# Shaping a nanobody against a DksA C4-type domain-containing protein

Our target was a DksA C4-type domain-containing protein from a Myxococcales bacterium, and the sequence we used may be just one domain of it.

Target sequence: MSDIEAPQWSVQTAETWIKALLPEPVIRSELPGDVVLLQAGDPGQVVVRLKPAALRIGVFSQRWWRDRGVLVDETLIAVPWVRLPSSLVHAQAVVRSLIEAATALRRSRYFHCEVCQQQRPPELQVATSTGKRTCQTCWAEQ

Starting nanobody: QVQLQESGGGLVQPGGSLRLSCAASGTISSRPVLGWYRQAPGKERELVASIFSTGYTSYAESVEGRFTISRDNVKNTLYLQMNSLKPEDTAMYYCRDFARNSWGQGTQVTVSS

Computed backbone of the complex, before any changes:
């Protein structure tokens, strides 16, 4: 009986090379259900959950609660381990492309702070009444 | 501002097929991620399929092998080909541009014996 259907990749066999593809810093946590959580970037960019059956890639996002942004994440894709190429080079290429797309998505939601002229993540935006679009850092220095 | 318009839903018997369309008011070729969600009565909206700017596609386990997501960059249209439909596929289907957090109005798919 052929075992060609057996997964080449798993949490144990893929974590190291997936972590190496993520923007630094990477914060690793273990969650119930044998899930490894990797939160990548500062400010946060991408979230990866290595689950027993699948790799989940998400993006950091924000939700307003009253007058402040709360950092959350949202899943973009779930890739069963059996669907990744068995070749390391090809598996890395697939996962890298997904991480790059997730990062581009996160960056597309940044805003331009008219005070410091920097692109800032949306959760740092001050609620606008009038005047310039301003990030929280610039607002606090006024 | 990108507006999304779903179409192609309807009533179909189990085992049947439907092709959903999502017409965008603007260019979709450079969008990092587009996708289809569905929401059954009394349930949360769930991701059904996604397509990345690189062409990579992904599907929920419940639809793998039956549904196919694709895009036409000339017509700026996202598609969901749904085959071998089951009663549990009954839902309102929405397309989404993840980058702009944009949603369509939805198209109803009803699979009834």
């Amino acid at each position: 009986m052929s075992d060609i259907e057996a997964p080449q990749w798993s949490v144990q066999t893929a974590e190291t090379w997936i972590k190496a593809l993520l923007p630094e810093p990477v914060i690793r946590s273990e969650l119930p259900g044998d899930v490894v959580l990797l939160q990548a970037g500062d400010p946060g960019q991408v979230v990866v959950r290595l689950k027993p059956a699948a790799l989940r890639i998400g993006v950091f996002s924000q939700r307003w609660w009253r007058d402040r942004g709360v950092l959350v994440d949202e899943t973009l894709i779930a890739v069963p381990w059996v669907r990744l190429p068995s070749s390391l080079v090809h598996a890395q290429a697939v996962v890298r492309s997904l991480i790059e797309a997730a990062t581009a998505l996160r960056r597309s939601r940044y805003f331009h702070c008219e005070v410091c002229q920097q692109q800032r993540p949306p959760e740092l935006q001050v609620a606008t009444s009038t005047g310039k679009r301003t990030c929280q850092t610039c607002w606090a220095e006024q | 501002q990108v507006q999304l318009q779903e179409s192609g839903g309807g009533l179909v018997q189990p085992g049947g097929s439907l092709r959903l369309s999502c017409a965008a008011s603007g260019t979709i070729s450079s969008r990092p991620v587009l996708g289809w969600y569905r929401q059954a009565p009394g349930k949360e909206r769930e991701l059904v399929a996604s397509i990345f700017s690189t062409g990579y596609t992904s599907y929920a386990e419940s639809v793998e092998g039956r549904f196919t997501i694709s895009r036409d960059n000339v017509k700026n249209t996202l598609y969901l080909q749904m085959n071998s439909l089951k009663p549990e596929d009954t839902a309102m289907y929405y397309c989404r541009d993840f980058a702009r957090n944009s949603w369509g109005q939805g198209t109803q798919v009803t699979v009834s014996s």

The site of interest lay where a strand, Glu74 to Val79, ran beside a helical face bearing Val94, Leu98, Ala101, Ala104 and Leu105. It was largely hydrophobic, with some charged residues, including Glu74, Arg83 and Arg109.

Every structure and verdict here reflects how a computer model saw the interface, and none was measured at the bench. A script made each mutant from the best design so far, which I'll call the baseline. Our first baseline, the starting nanobody, could not be placed on the target with confidence.

## P32Y/T54D/Y56K

We began with P32Y/T54D/Y56K, which was predicted to bind worse than the baseline. It put an aromatic ring in CDR1 and two charges in CDR2. Neither design had a reliable pose, so I can't point to a contact or blame any one edit.

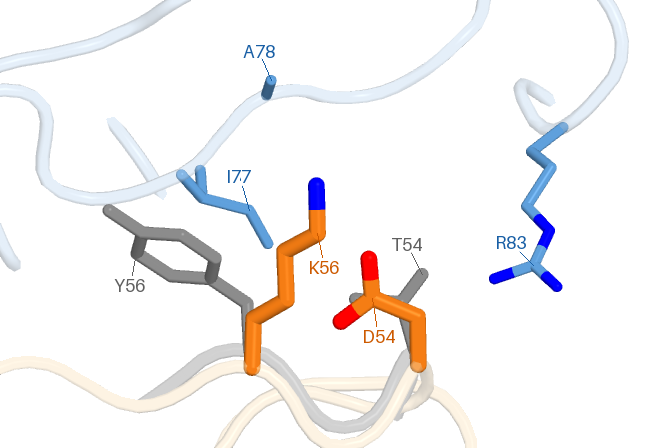
Y56K and T54D near target Ile77, Ala78 and Arg83, with the old binder laid onto the new pose, old side chains in gray, new ones in orange and target residues in blue. Throughout, dashed lines are the polar contacts of just the one model drawn; a bond that most other predictions lack is treated as absent in the text.

## A99D

The A99D mutant was also predicted to bind worse. A small methyl group in CDR3 became a carboxylate, which is costly to bury, but the placement remained too uncertain to say whether that mattered.

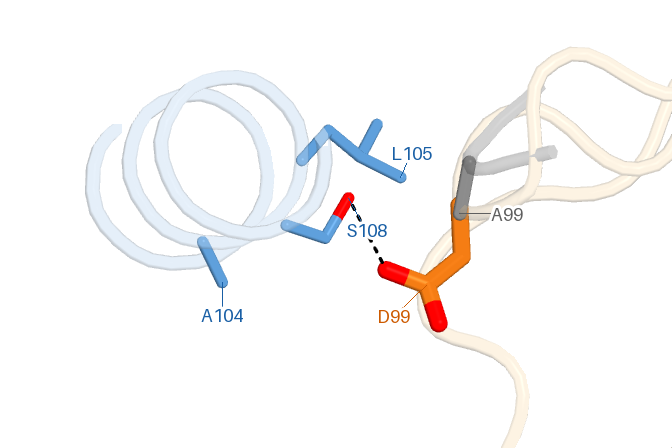
A99D, shown with target Ala104, Leu105 and Ser108.

## P32F/S50R/S58G

With P32F/S50R/S58G, predicted binding again fell below the baseline. CDR1 gained a ring, while CDR2 gained a long, positive side chain and a flexible glycine. No trustworthy pose emerged to explain the loss.

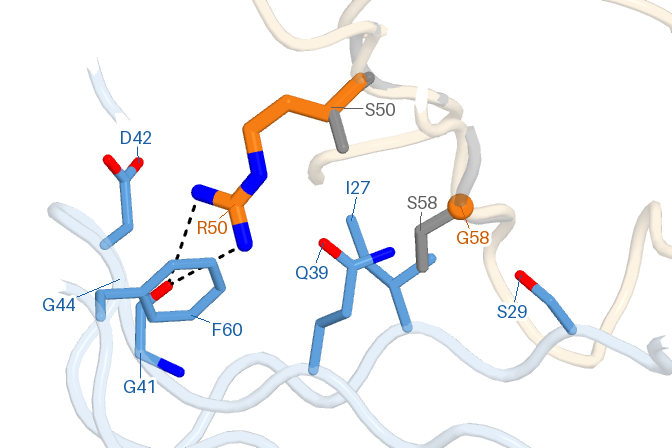
S50R and S58G with target residues including Ile27, Gln39, Asp42 and Phe60, the old binder superimposed on the new pose.

## F52L

F52L was expected to bind worse as well. Leucine kept this CDR2 position hydrophobic but gave up the broad, flat face of phenylalanine. Perhaps that shape was useful, although without dependable contacts this was only a guess.

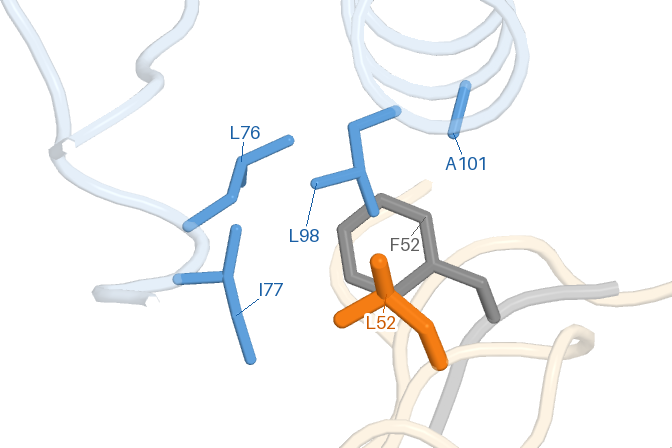
F52L alongside target Leu76, Ile77, Leu98 and Ala101.

## F52Y/Y59A/R96K

For F52Y/Y59A/R96K, the prediction was worse binding. The edits added a hydroxyl and removed a ring in CDR2, and exchanged one positive residue for another in CDR3. The binding mode stayed unresolved, and the starting nanobody stayed our baseline.

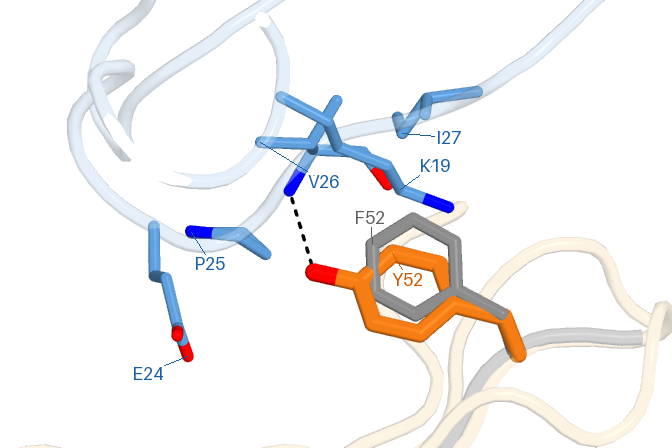
F52Y with target Lys19 and Glu24 through Ile27, the old binder overlaid on the new pose.

## S53W

S53W was predicted to bind better, and now we had a pose we could read. In place of a small CDR2 serine, the binder's Trp53 rested against Glu100 and Ala104 on the target helix. An alanine leaves room on a helix surface for a large ring, and the carbon stem of a glutamate can support one too, so the indole plausibly helped the nanobody settle. We carried S53W forward.

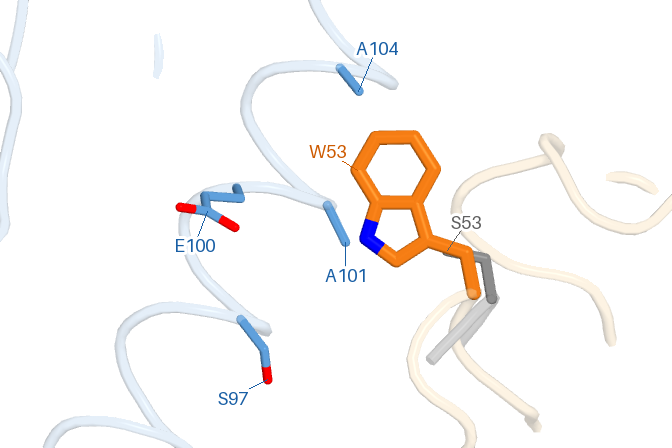
S53W beside target Ser97, Glu100, Ala101 and Ala104.

## P32N/Y56W/S58R

Against this new baseline, P32N/Y56W/S58R was predicted to bind worse. Consider what the binder's old residues were doing. Pro32 lay against target Ala101, Ala104 and Leu105, Tyr56 met target Ile77 and Val94, and Ser58 also touched Ile77. All those partners were nonpolar. An amide, a bulkier ring or a charge could each have fitted poorly there, but the mutant had no dependable pose and the three effects couldn't be separated.

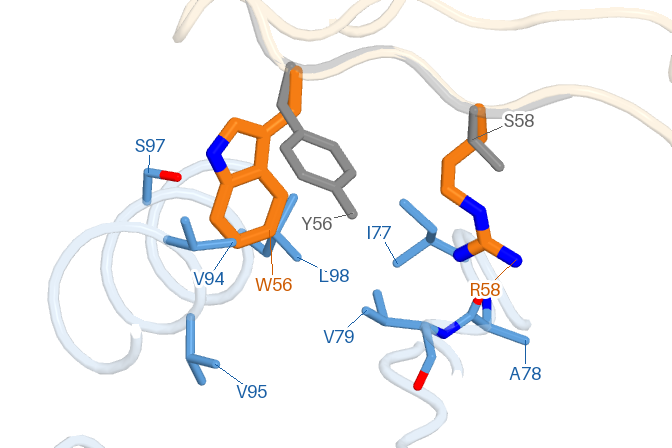
Y56W and S58R with target residues including Ile77, Val79, Val94 and Leu98, the mutant laid onto the earlier design's pose.

## P32I

P32I was predicted to bind far worse. The binder's proline had fitted against target Ala101, Ala104 and Leu105, and with isoleucine the model could no longer place the nanobody firmly. Isoleucine is chemically suited to such a patch, so the contacts alone don't explain this. In this background, the loop may have depended on proline's compactness or stiffness.

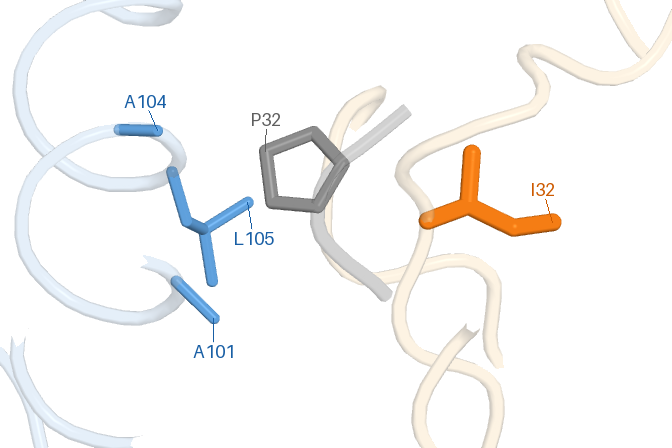
P32I facing target Ala101, Ala104 and Leu105.

## P32Y/F52V/F98I

Predicted binding was also much worse for P32Y/F52V/F98I. Besides Pro32, this mutant replaced two of the binder's interface rings. Phe52 had spanned the target's strand and helix, touching Leu76, Ile77, Leu98 and Ala101. Phe98, in CDR3, had covered target Leu76 and Leu105 while its backbone hydrogen-bonded to Arg109. The pose became uncertain, perhaps because smaller, branched side chains left gaps, though the tyrosine could also have crowded the helix.

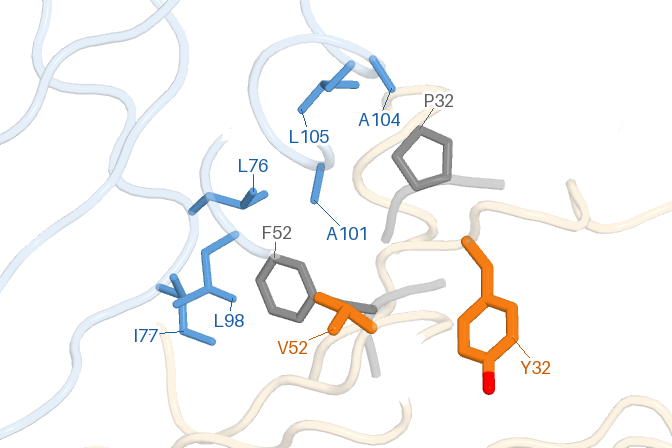
F52V and P32Y among target Leu76, Ile77, Leu98, Ala101, Ala104 and Leu105.

## F98I

F98I on its own was predicted to bind far worse, so this edit was enough for a large loss. The binder's contacts with target Leu76, Leu105 and Arg109 gave way to an unreliable placement. Isoleucine is hydrophobic too, which suggests that the ring's reach and shape mattered. Branching close to the backbone might also have disturbed the hydrogen bond.

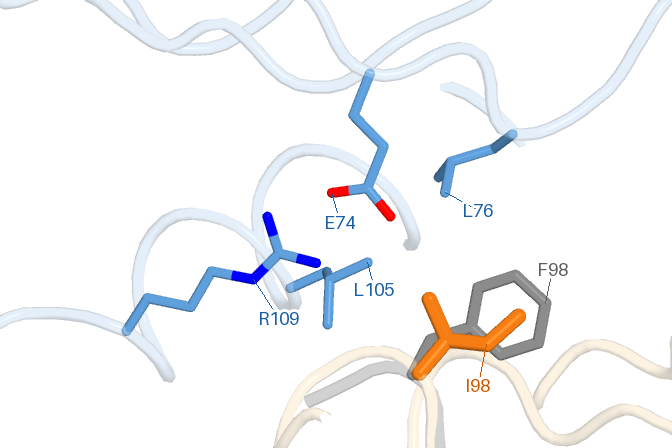
F98I with target Glu74, Leu76, Leu105 and Arg109, the mutant superimposed on the earlier design's pose.

## W53Y

The W53Y mutant was expected to bind worse. Tryptophan had lain across target Glu100 and Ala104, whereas tyrosine, like the original serine, left the pose in doubt. An aromatic ring was apparently not enough, and the larger indole surface seemed to count. The S53W design remained the baseline.

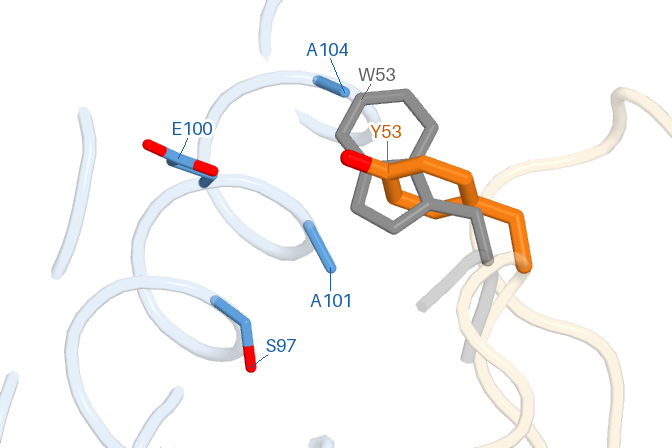
W53Y next to target Ser97, Glu100, Ala101 and Ala104.

## P32I/T54S/S58G

P32I/T54S/S58G was predicted to bind far better. The binder's Ile32 took over proline's contacts with target Ala101, Ala104 and Leu105. In CDR2, Ser54 only grazed target Ser97, as threonine had, and Gly58 brushed Ile77 and Ala78, where serine had pressed on Ile77. Meanwhile, the nanobody's framework residue Leu47 gained a contact with target Thr75.

Remember that P32I alone had done badly on this very baseline. Trimming two CDR2 side chains may have let the nanobody sit in a way that accommodated isoleucine. That is an inference, and the credit belongs to the combination. All three edits joined S53W in the baseline.

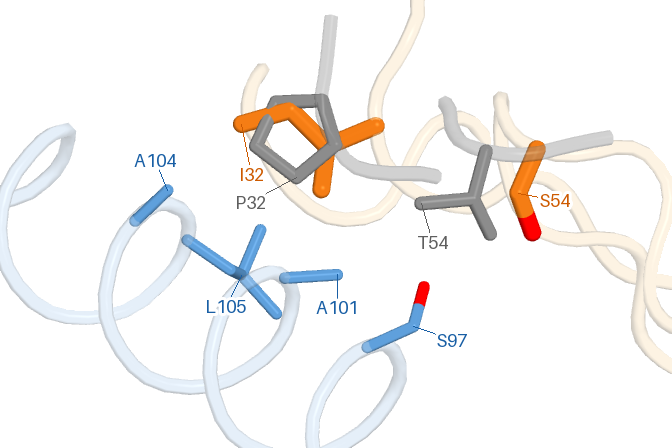
P32I and T54S with target Ser97, Ala101, Ala104 and Leu105.

## Y56Q

With Y56Q, modelled binding became far worse. The binder's Tyr56 had nestled among target Ile77, Val79, Val94 and Leu98, while glutamine made only a glancing contact with Leu76. The pose moved, and over in CDR1, Ile32 lost its hold on target Ala101, Ala104 and Leu105. A flexible, polar amide was probably a poor substitute in that hydrophobic cluster, and we kept the tyrosine.

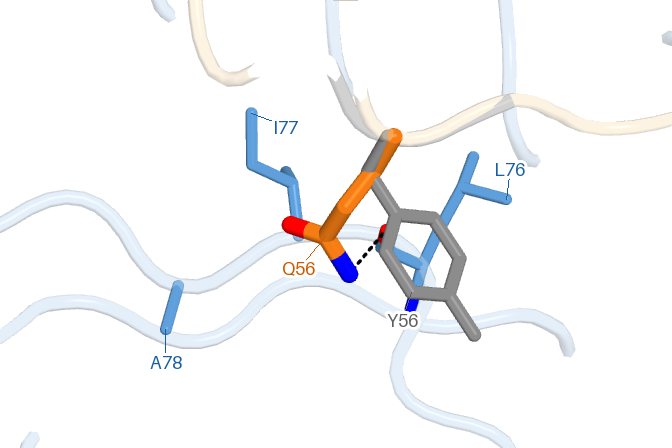
Y56Q near target Leu76, Ile77 and Ala78, the old binder laid onto the new pose.

## R100D

R100D was predicted to bind far better. Yet neither arginine nor aspartate at this CDR3 position made a lasting contact with the target, and the binder's Tyr56 even lost touch with target Val79. So the contacts don't account for the gain. Reversing the charge might have suited a site carrying Arg83 and Arg109, or altered the loop's preferred shape. R100D went into the baseline.

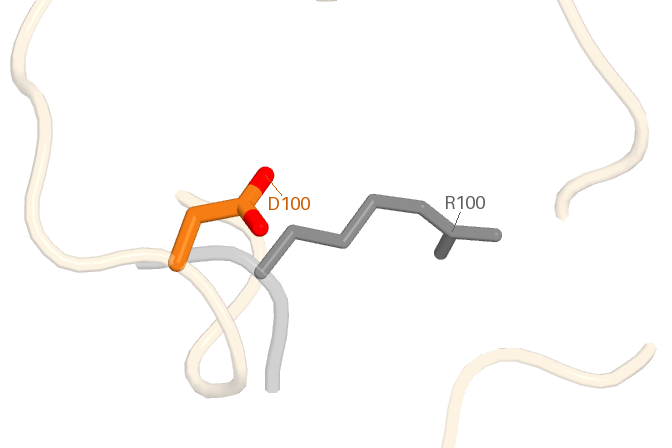
R100D, with no target residue near enough to be drawn.

## Y56V

Y56V was predicted to bind worse. The binder's valine still reached target Val94 and Leu98 but lost tyrosine's contact with Ile77. A backbone-to-backbone hydrogen bond appeared between binder Tyr59 and target Ala78, apparently without making up the difference. Valine seemed to have suitable chemistry but too little length to span helix and strand, and the edit was dropped.

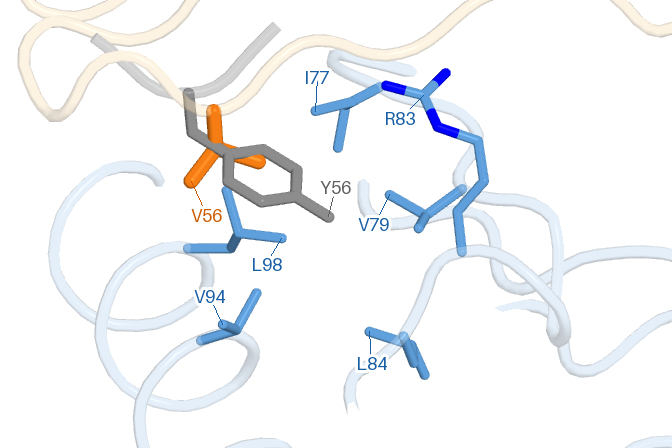
Y56V with target Ile77, Val79, Arg83, Leu84, Val94 and Leu98.

## P32I/S53W/T54S/S58G/R100D

The best design overall carried P32I/S53W/T54S/S58G/R100D. It was predicted to bind far better than the starting nanobody, with a confidently modelled interface.

Final sequence: QVQLQESGGGLVQPGGSLRLSCAASGTISSRIVLGWYRQAPGKERELVASIFWSGYTGYAESVEGRFTISRDNVKNTLYLQMNSLKPEDTAMYYCRDFADNSWGQGTQVTVSS

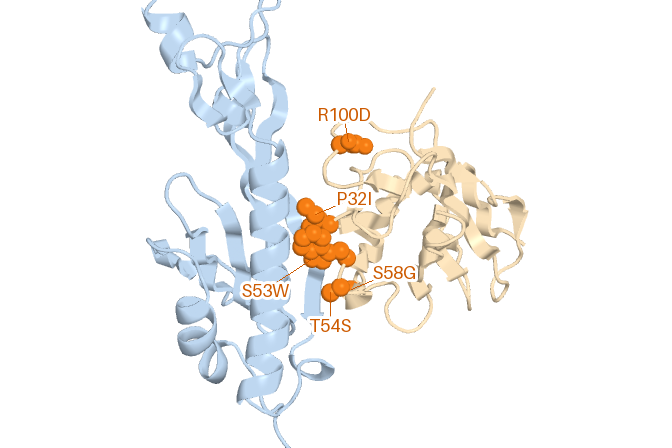
The whole final complex, with the target in pale blue, the binder in pale orange and side chains that differ from the start as orange spheres.

So what did this target want from a binder? The predictions favored aromatic side chains bridging its strand and helix. The binder's Phe52 met target Leu76, Ile77, Leu98 and Ala101, its Tyr56 met Ile77, Val94 and Leu98, and its Phe98 met Leu76 and Leu105. Aliphatic binder residues extended that core, with Ile32 on the target helix and Leu47 on target Thr75 and Leu76.

Polar contacts completed the modelled interface. Binder Ser50 hydrogen-bonded to the backbone of target Leu76, and the backbone of binder Phe98 to target Arg109. Binder Glu64 and Arg96 formed salt bridges with target Arg83 and Glu74, respectively, although Arg96 also sat near the like charge of target Arg109. None of these polar links was tested in isolation.

Around the core, the predictions favored tryptophan at binder position 53, though it was not among the final model's main contacts, and aspartate over arginine at position 100. They favored Ile32 only in the company of the small Ser54 and Gly58. And they argued against shrinking the binder's rings at 52, 56 and 98, or offering the hydrophobic cluster a polar amide from position 56.